The target was a glucokinase from Burkholderiales, possibly just one domain of it: MSLPPFESPRLLADIGGTYARFTLEMAPGEFLHTRSLKCAEHADFHAAVTAYLSGLTTLALPPIKNAAVAIANPVSGDSVRMTNYHWQFSIEAMRERLGFDHLLVVNDFT

The starting antibody Fv, numbered sequentially along each chain, was: VH: QVQLQETGGGLVQPGGSMKISCVTSGFTFSQSSMSWVRQSPGKGLEWVAEIGSSSYKTTTYYAPSVKGRFTVSRDDSQNMVYLQMNNLRAEDTGIYYCAQIDSFTNGLAYWGQGTTVTVSS VL: DIVLTQTPLTLPVSPGQRATISCRASQSRSIMFGGIMNWYQQKPGQPPKLLVHAVSELASGVPARFSGSGSGTDFTLTIHPVEPEDFATYYCQQEEDDRATFGGGTKLEIK

The predicted pose of the binder on its target:
């Protein structure tokens, strides 16, 4: 349901139809390194997240272990599907691929 | 060490065509998105066109004022980006800058010195 | 379409003073946990130079007297204290719907 107590920066993402936007929550409510990536320029969600994280490698950050992702589509079970770019993944498989302890995916009600 | 240099500007009549170029060095061009931005005496900066990197699928984007008349393209083997301008109008007059887009911030990190395009009878 | 409105158009200041330049977006481009806005400086006869990205993050080599802030539709660039080399024109910039948009510019002039 929610991420664990705050111990390290958290990866937050807001994935819309055109942009995948990422930030780090450095402390509760404190955001840094907000970036906007175009969905059309990345093959899938993993490619987009990896591109974002690779841009952070020159920073002396603690390991990022936890992430929360807001998407425009309903979330049902472990499968995520996005209509505009056919990005699809298993939440558990994605968590393992990215090396995270927790990956939360929720619907961004707008 | 990052360098961008525009060439090909000059005088052209309304309705005419012109192609301008930008040669780049000092960065991995094929992984970079590139933008054309123009500046005219009565106006500030105006974004014109963008071409995405070749890392996945190359995409192009145009300002409404030039869509259908301008075509942006790239040649990664020569580290070049181009802007083909057709059916030119007086309001297309200005200095045309080539710039490298920072894909993480969508900011224009490095700019050329610009080439002047004058559309006049 | 997003429109960026900068105020003032011209800002007379003396060296040592504080300068505040505003940029208002016609629509909010803030994500749930942040915002996007870039700032550029342009001196006569030169191309623009990126100063600030992601609202408040300084580009490499930009002095700490520059700062950016804002959220929602209202963003500011602050210069404190103003130095003689800071007299230039400043532009805000944001991207929406695969389009980049610049503000109209604010000319910082010596008073």
């Amino acid at each position: 349901m929610s991420l664990p107590p705050f111990e390290s920066p958290r990866l937050l993402a807001d994935i819309g139809g055109t942009y995948a936007r990422f930030t780090l929550e450095m402390a509760p409510g404190e955001f840094l390194h907000t970036r906007s990536l175009k969905c059309a320029e990345h093959a899938d969600f993993h490619a987009a997240v990896t591109a974002y994280l690779s841009g952070l490698t020159t920073l002396a950050l603690p390991p990022i272990k936890n992430a929360a992702v807001a998407i425009a589509n309903p979330v049902s079970g472990d499968s995520v599907r996005m209509t505009n770019y056919h990005w699809q993944f298993s939440i558990e498989a994605m968590r393992e691929r990215l090396g995270f302890d927790h990956l939360l995916v929720v619907n961004d009600f707008t | 060490q990052v360098q961008l240099q525009e060439t090909g500007g000059g005088l052209v009549q309304p309705g005419g065509s012109m192609k301008i170029s930008c040669v780049t060095s000092g960065f991995t061009f094929s992984q970079s998105s590139m933008s054309w931005v123009r500046q005219s005496p009565g106006k500030g900066l105006e974004w014109v066109a963008e071409i995405g990197s070749s890392s996945y699928k190359t995409t192009t984007y145009y300002a409404p004022s030039v869509k259908g008349r301008f075509t942006v393209s790239r040649d990664d083997s020569q580290n070049m980006v181009y802007l083909q301008m057709n059916n030119l109008r007086a309001e297309d007059t200005g200095i045309y800058y080539c710039a490298q887009i920072d894909s993480f911030t969508n900011g224009l990190a490095y700019w050329g010195q610009g080439t002047t395009v004058t559309v006049s009878s | 379409d997003i429109v960026l409105t900068q105020t003032p158009l011209t800002l007379p200041v003396s060296p040592g003073q504080r300068a505040t330049i505003s940029c208002r977006a016609s629509q909010s481009r803030s994500i749930m946990f942040g915002g996007i806005m870039n700032w550029y400086q342009q001196k006569p006869g030169q191309p623009p130079k990126l100063l600030v990205h992601a609202v408040s993050e300084l580009a490499s080599g930009v002095p700490a007297r520059f700062s950016g802030s804002g959220s929602g539709t209202d963003f500011t660039l602050t210069i404190h204290p103003v130095e003689p080399e800071d007299f230039a024109t400043y532009y805000c910039q944001q991207e929406e719907d695969d389009r980049a948009t610049f503000g109209g510019g604010t000319k910082l002039e010596i008073k």

All structures and binding effects described here came from computer prediction, not from experiments.

The first trial, light-chain F33N + E95G, ranked worse than the starting design. Phe33, in CDR-L1, had rested on target Leu12, Ala13, Asp14, Phe22, Thr23 and Phe31, whereas the small, polar asparagine found no lasting contact. Glycine in CDR-L3 gave up the salt bridge from Glu95 to target Lys38. Either change could have been responsible.

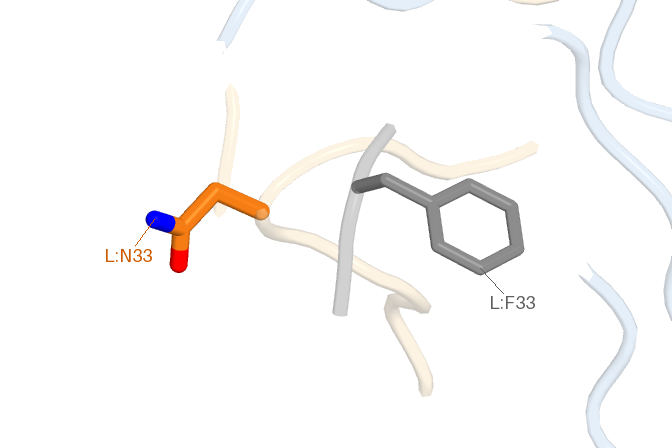
Light-chain F33N, with the old side chain gray and the new one orange; target residues, blue in these close-ups, are too distant to appear. Throughout, dashed lines are the polar contacts of just the one model drawn; a bond that most other predictions lack is treated as absent in the text.

With light-chain I31E + F33R, computed binding went down. Ile31 had leaned on target Arg21, but glutamate only grazed target Asp14. Arg33 made no stable contact, probably because a charged side chain suited that largely nonpolar patch poorly.

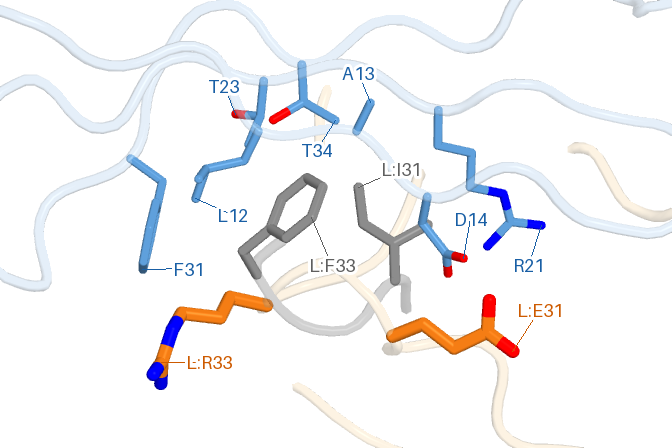
Light-chain I31E + F33R near target Leu12, Asp14, Arg21 and Phe31.

Heavy-chain S33T + light-chain E57W produced a large predicted loss. Ser33 had hardly reached target Glu41, while Glu57, in CDR-L2, had formed a salt bridge with target Arg35 and a hydrogen bond to the target's His33 backbone. Tryptophan could not supply that charge, but the variant could not be placed reliably, so its contacts remained unknown.

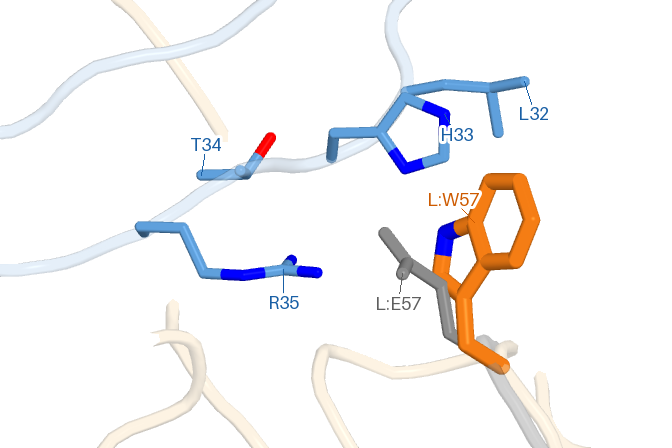
Light-chain E57W, overlaid on the earlier pose, near target His33 and Arg35.

The calculation strongly disfavored heavy-chain G52P + F104Y. Phe104, in CDR-H3, had touched target Arg35 and Gly55, and tyrosine kept only Arg35. Proline made no lasting contact and may have distorted CDR-H2, since neighboring contacts with target Glu41 and Ala43 disappeared.

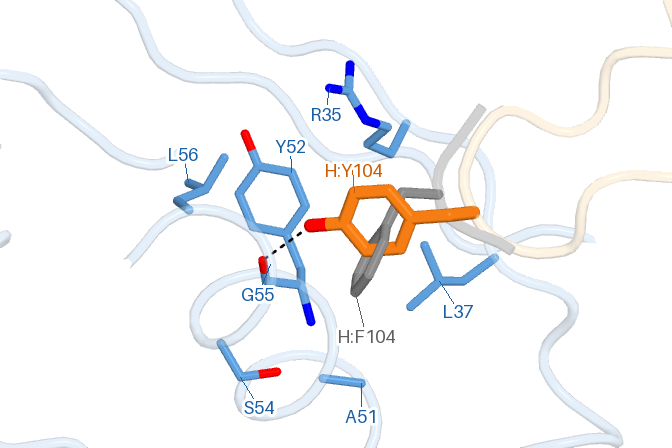
Heavy-chain F104Y near target Arg35, Tyr52 and Gly55.

Heavy-chain Y56V + light-chain I31V left computed binding about the same. Val56 kept the tyrosine's contacts with target His42 and Ala43 but not Glu41, and Val31 no longer reached target Arg21. New hydrogen bonds from heavy-chain Ser53 to Glu41 may have compensated. The pair was not kept.

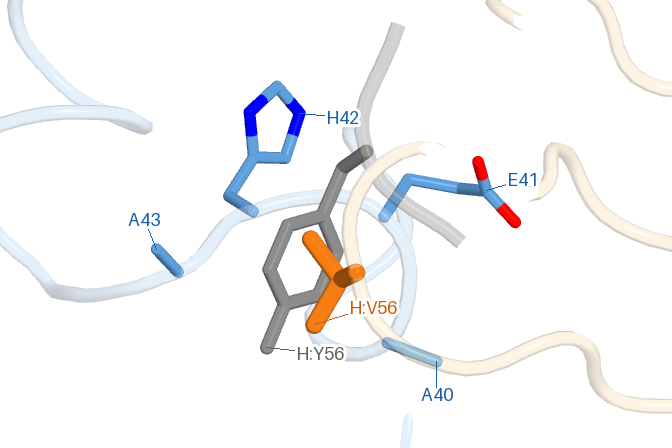
Heavy-chain Y56V near target Glu41, His42 and Ala43.

Light-chain I31Q + F33K gave a much poorer predicted binder. Both substitutions put polar side chains where nonpolar ones had lain against the target's strands. With no trustworthy pose, the new contacts could not be read.

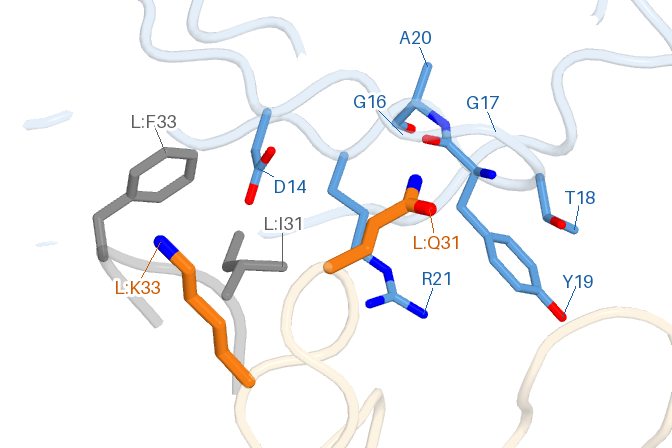
Light-chain I31Q + F33K, overlaid on the earlier pose, near target Asp14, Tyr19 and Arg21.

Next came heavy-chain G52R + F104V, which ranked worse. Arg52 formed a salt bridge with target Glu41, which glycine had only brushed. Valine, however, scarcely reached target Arg35 and Gly55, and light-chain Glu57 lost its bridge to Arg35. Those losses may have outweighed the new charge pair.

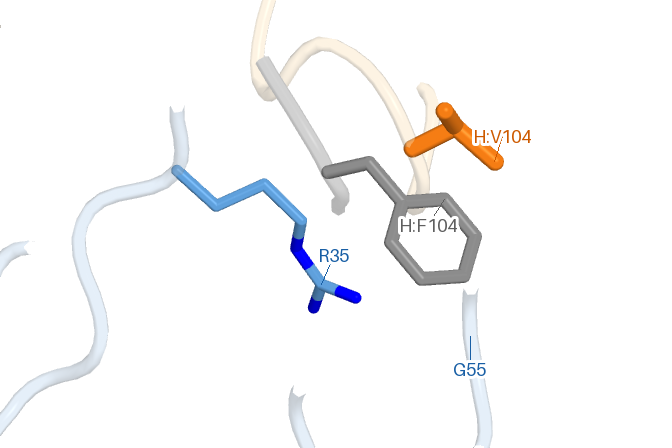
Heavy-chain F104V beside target Arg35 and Gly55.

Heavy-chain F104W + light-chain I31M made little predicted difference. The larger ring added target His33, Leu56 and Leu59 to its contacts, and methionine lay on target Arg21 as isoleucine had. The bridge from light-chain Glu57 to Arg35 was lost, perhaps offsetting the extra packing. The starting design remained the best design so far.

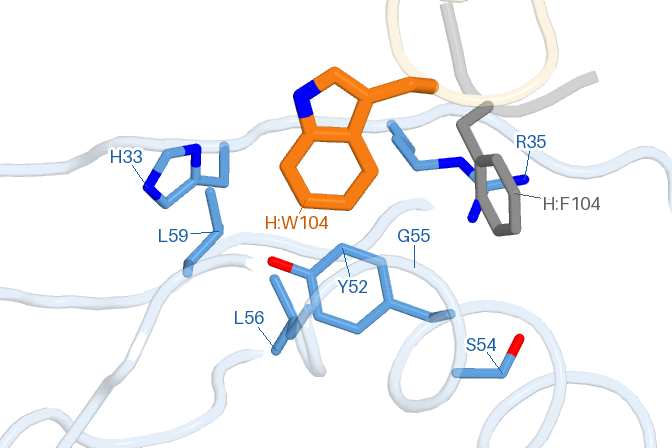
Heavy-chain F104W among target His33, Arg35, Gly55, Leu56 and Leu59.

For light-chain I36L + D98N, computed binding went up, and both substitutions were carried forward. Ile36 had only skimmed target Thr34 and Ser36, whereas leucine settled against both and against Arg35, suggesting that its shape fitted better. Asn98 shed a negative charge while keeping the backbone hydrogen bond to target Tyr19. Neither substitution was tried alone.

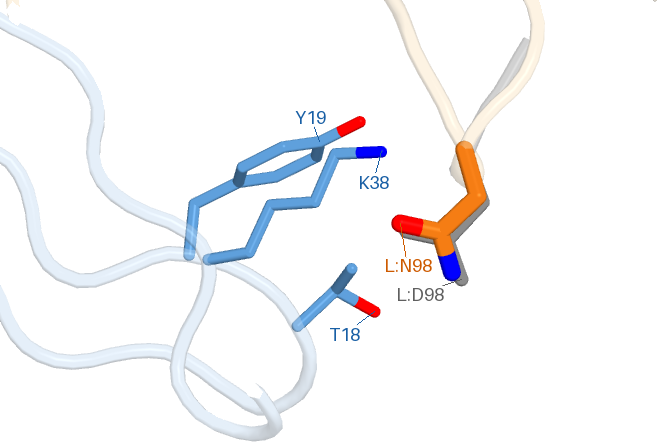
Light-chain D98N near target Thr18, Tyr19 and Lys38.

On this new background, heavy-chain F104W + light-chain E57W ranked far worse. Trp104 touched the same target residues that phenylalanine now did: Arg35, Tyr52, Gly55 and Leu56. Trp57 traded the salt bridge to Arg35 for contact with target Leu59. Because F104W had been tolerated earlier, E57W was the likelier cause. The missing bridge was probably not the whole explanation, as that earlier variant had lacked it too.

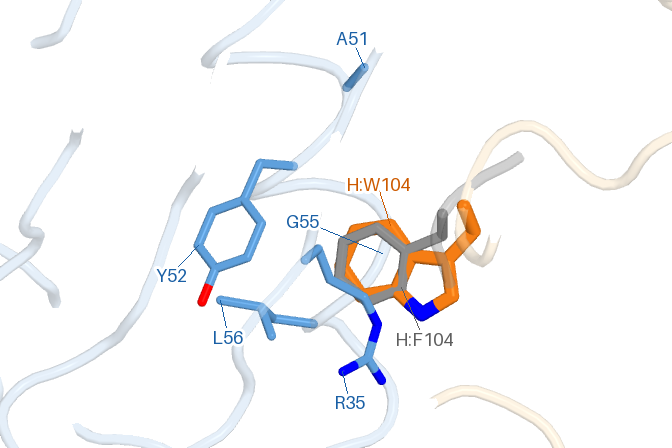
Heavy-chain F104W near target Arg35, Tyr52, Gly55 and Leu56.

Heavy-chain S33R + S53K brought a predicted gain and became the best design so far. The serines, in CDR-H1 and CDR-H2, had made little or no contact. Arg33 now formed a salt bridge with target Glu41, and Lys53 lay against the same residue. Long, positive side chains appeared to suit this acidic spot on a helix, even though Arg33 also pressed against the positive target Lys38.

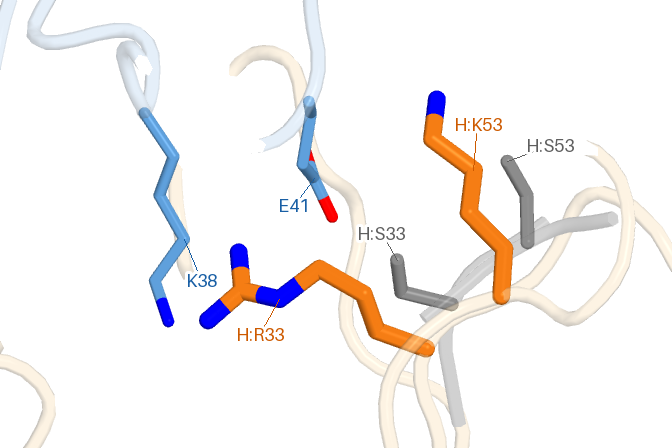
Heavy-chain S33R + S53K beside target Lys38 and Glu41.

The calculation favored heavy-chain G107S + light-chain I31D, and this pair was kept too. The direct contacts did not explain why: position 107 had no stable contact before or after, and Asp31, replacing an isoleucine that had lost its contact, sat near the like-charged target Asp14. The benefit may have been indirect, since light-chain Arg29 gained a salt bridge to Asp14 and packing against target Arg21.

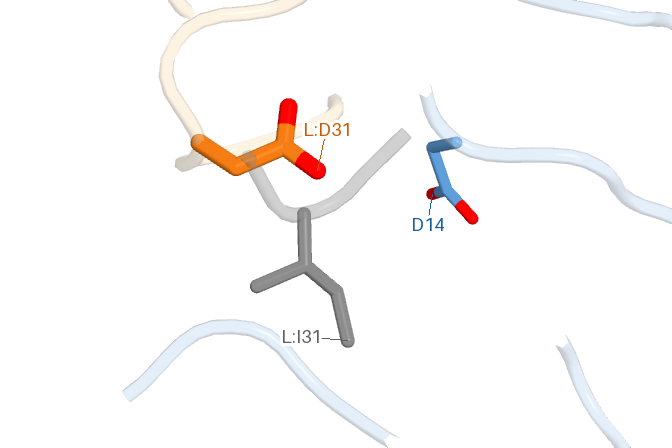
Light-chain I31D beside target Asp14.

Computed binding fell steeply with light-chain L36Y + E95K. Tyrosine kept leucine's contact with target Arg35 but lost Thr34. Glu95 had hydrogen-bonded to target Tyr19 and paired with Lys38, whereas lysine held neither, plausibly because Lys38 repelled it. The pose shifted, and heavy-chain Arg33 lost its hold on target Glu41.

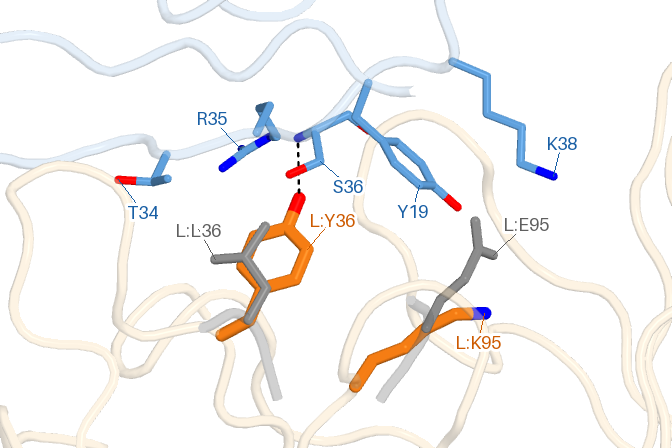
Light-chain L36Y + E95K near target Tyr19, Thr34, Arg35 and Lys38.

Light-chain F33Y + L36I was a poorer predicted binder than the best design so far. Tyrosine retained target Leu12, Ala13 and Thr23 but lost Asp14, Arg21, Phe22 and Phe109, so even an added hydroxyl seemed a poor fit. Isoleucine again only skimmed target Thr34 and Ser36, and the bridge from light-chain Arg29 to Asp14 disappeared.

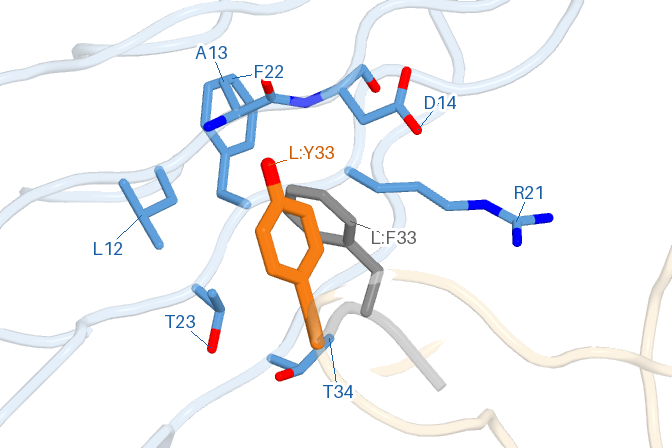
Light-chain F33Y near target Leu12, Ala13, Phe22 and Thr23.

Heavy-chain F104G + light-chain E57R led to a predicted loss. Glycine made a backbone hydrogen bond with target Ser36 but gave up the ring's packing against Arg35, Tyr52, Gly55 and Leu56. Arg57 put a positive charge beside Arg35, where glutamate had formed a salt bridge.

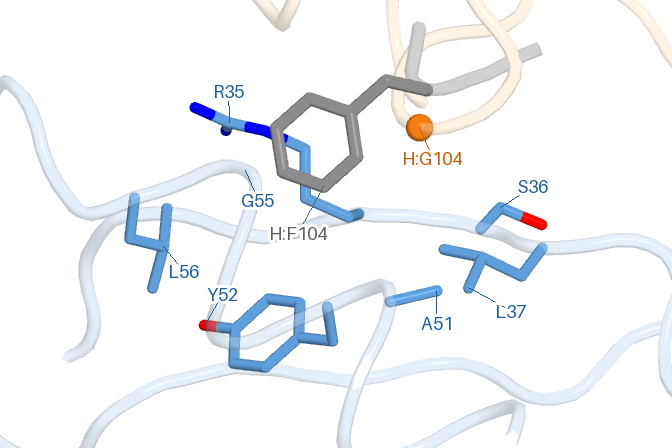
Heavy-chain F104G near target Arg35, Ser36, Tyr52 and Leu56.

Heavy-chain F104Q + light-chain F33I ranked much worse. With both rings gone, the antibody adopted a different pose, with Gln104 on target Tyr19 and Ile33 on target Tyr19, Ser36 and Lys38. The two phenylalanines had probably helped fix its orientation.

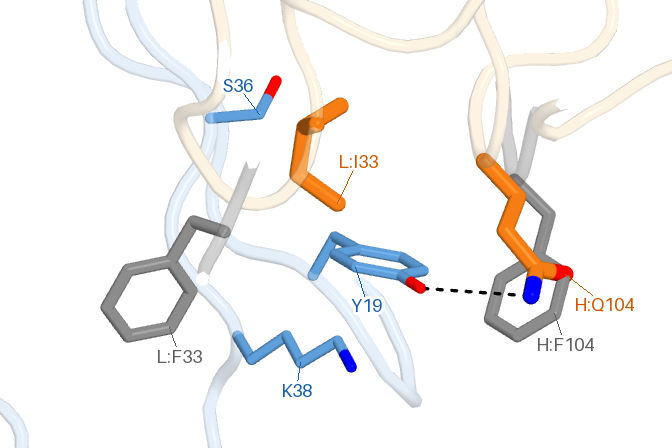
Heavy-chain F104Q + light-chain F33I near target Tyr19, Ser36 and Lys38.

The best design overall carried heavy-chain S33R + S53K + G107S and light-chain I31D + I36L + D98N. It was a far better predicted binder than the starting design, with a confidently modelled interface: VH: QVQLQETGGGLVQPGGSMKISCVTSGFTFSQSRMSWVRQSPGKGLEWVAEIGKSSYKTTTYYAPSVKGRFTVSRDDSQNMVYLQMNNLRAEDTGIYYCAQIDSFTNSLAYWGQGTTVTVSS VL: DIVLTQTPLTLPVSPGQRATISCRASQSRSDMFGGLMNWYQQKPGQPPKLLVHAVSELASGVPARFSGSGSGTDFTLTIHPVEPEDFATYYCQQEEDNRATFGGGTKLEIK

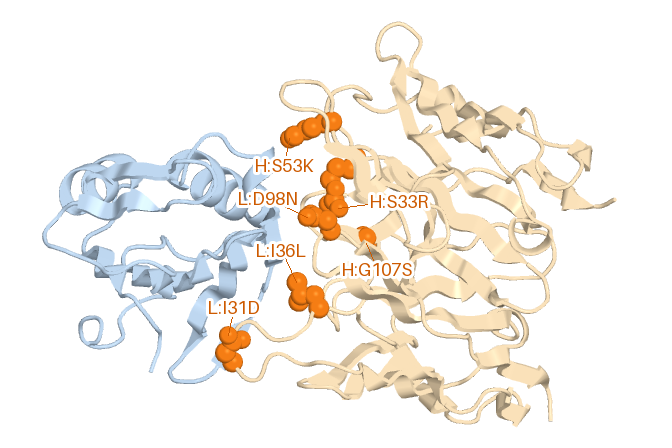
The final complex, with the target pale blue, the binder pale orange and the substituted side chains as orange spheres.

Taken together, the predictions favored two aromatic anchors. One was light-chain Phe33, on the strand surface around target Leu12, Phe22 and Thr23. The other was heavy-chain Phe104, between target Arg35 and the helix bearing Tyr52, Gly55 and Leu56, where tryptophan also seemed tolerable. Light-chain Leu36 appeared to fit target Thr34 and Arg35 better than isoleucine or tyrosine.

Around these anchors, the calculation favored complementary charges: heavy-chain Arg33 and Lys53 at target Glu41, light-chain Glu57 at target Arg35, light-chain Glu95 and heavy-chain Glu50 at target Lys38, and light-chain Arg29 at target Asp14. Since substitutions came in pairs, individual contributions remained inferences. Still, the predictions argued against replacing light-chain Phe33, putting a small or polar side chain at heavy-chain 104, or removing or reversing the negative charges at light-chain 57 and 95.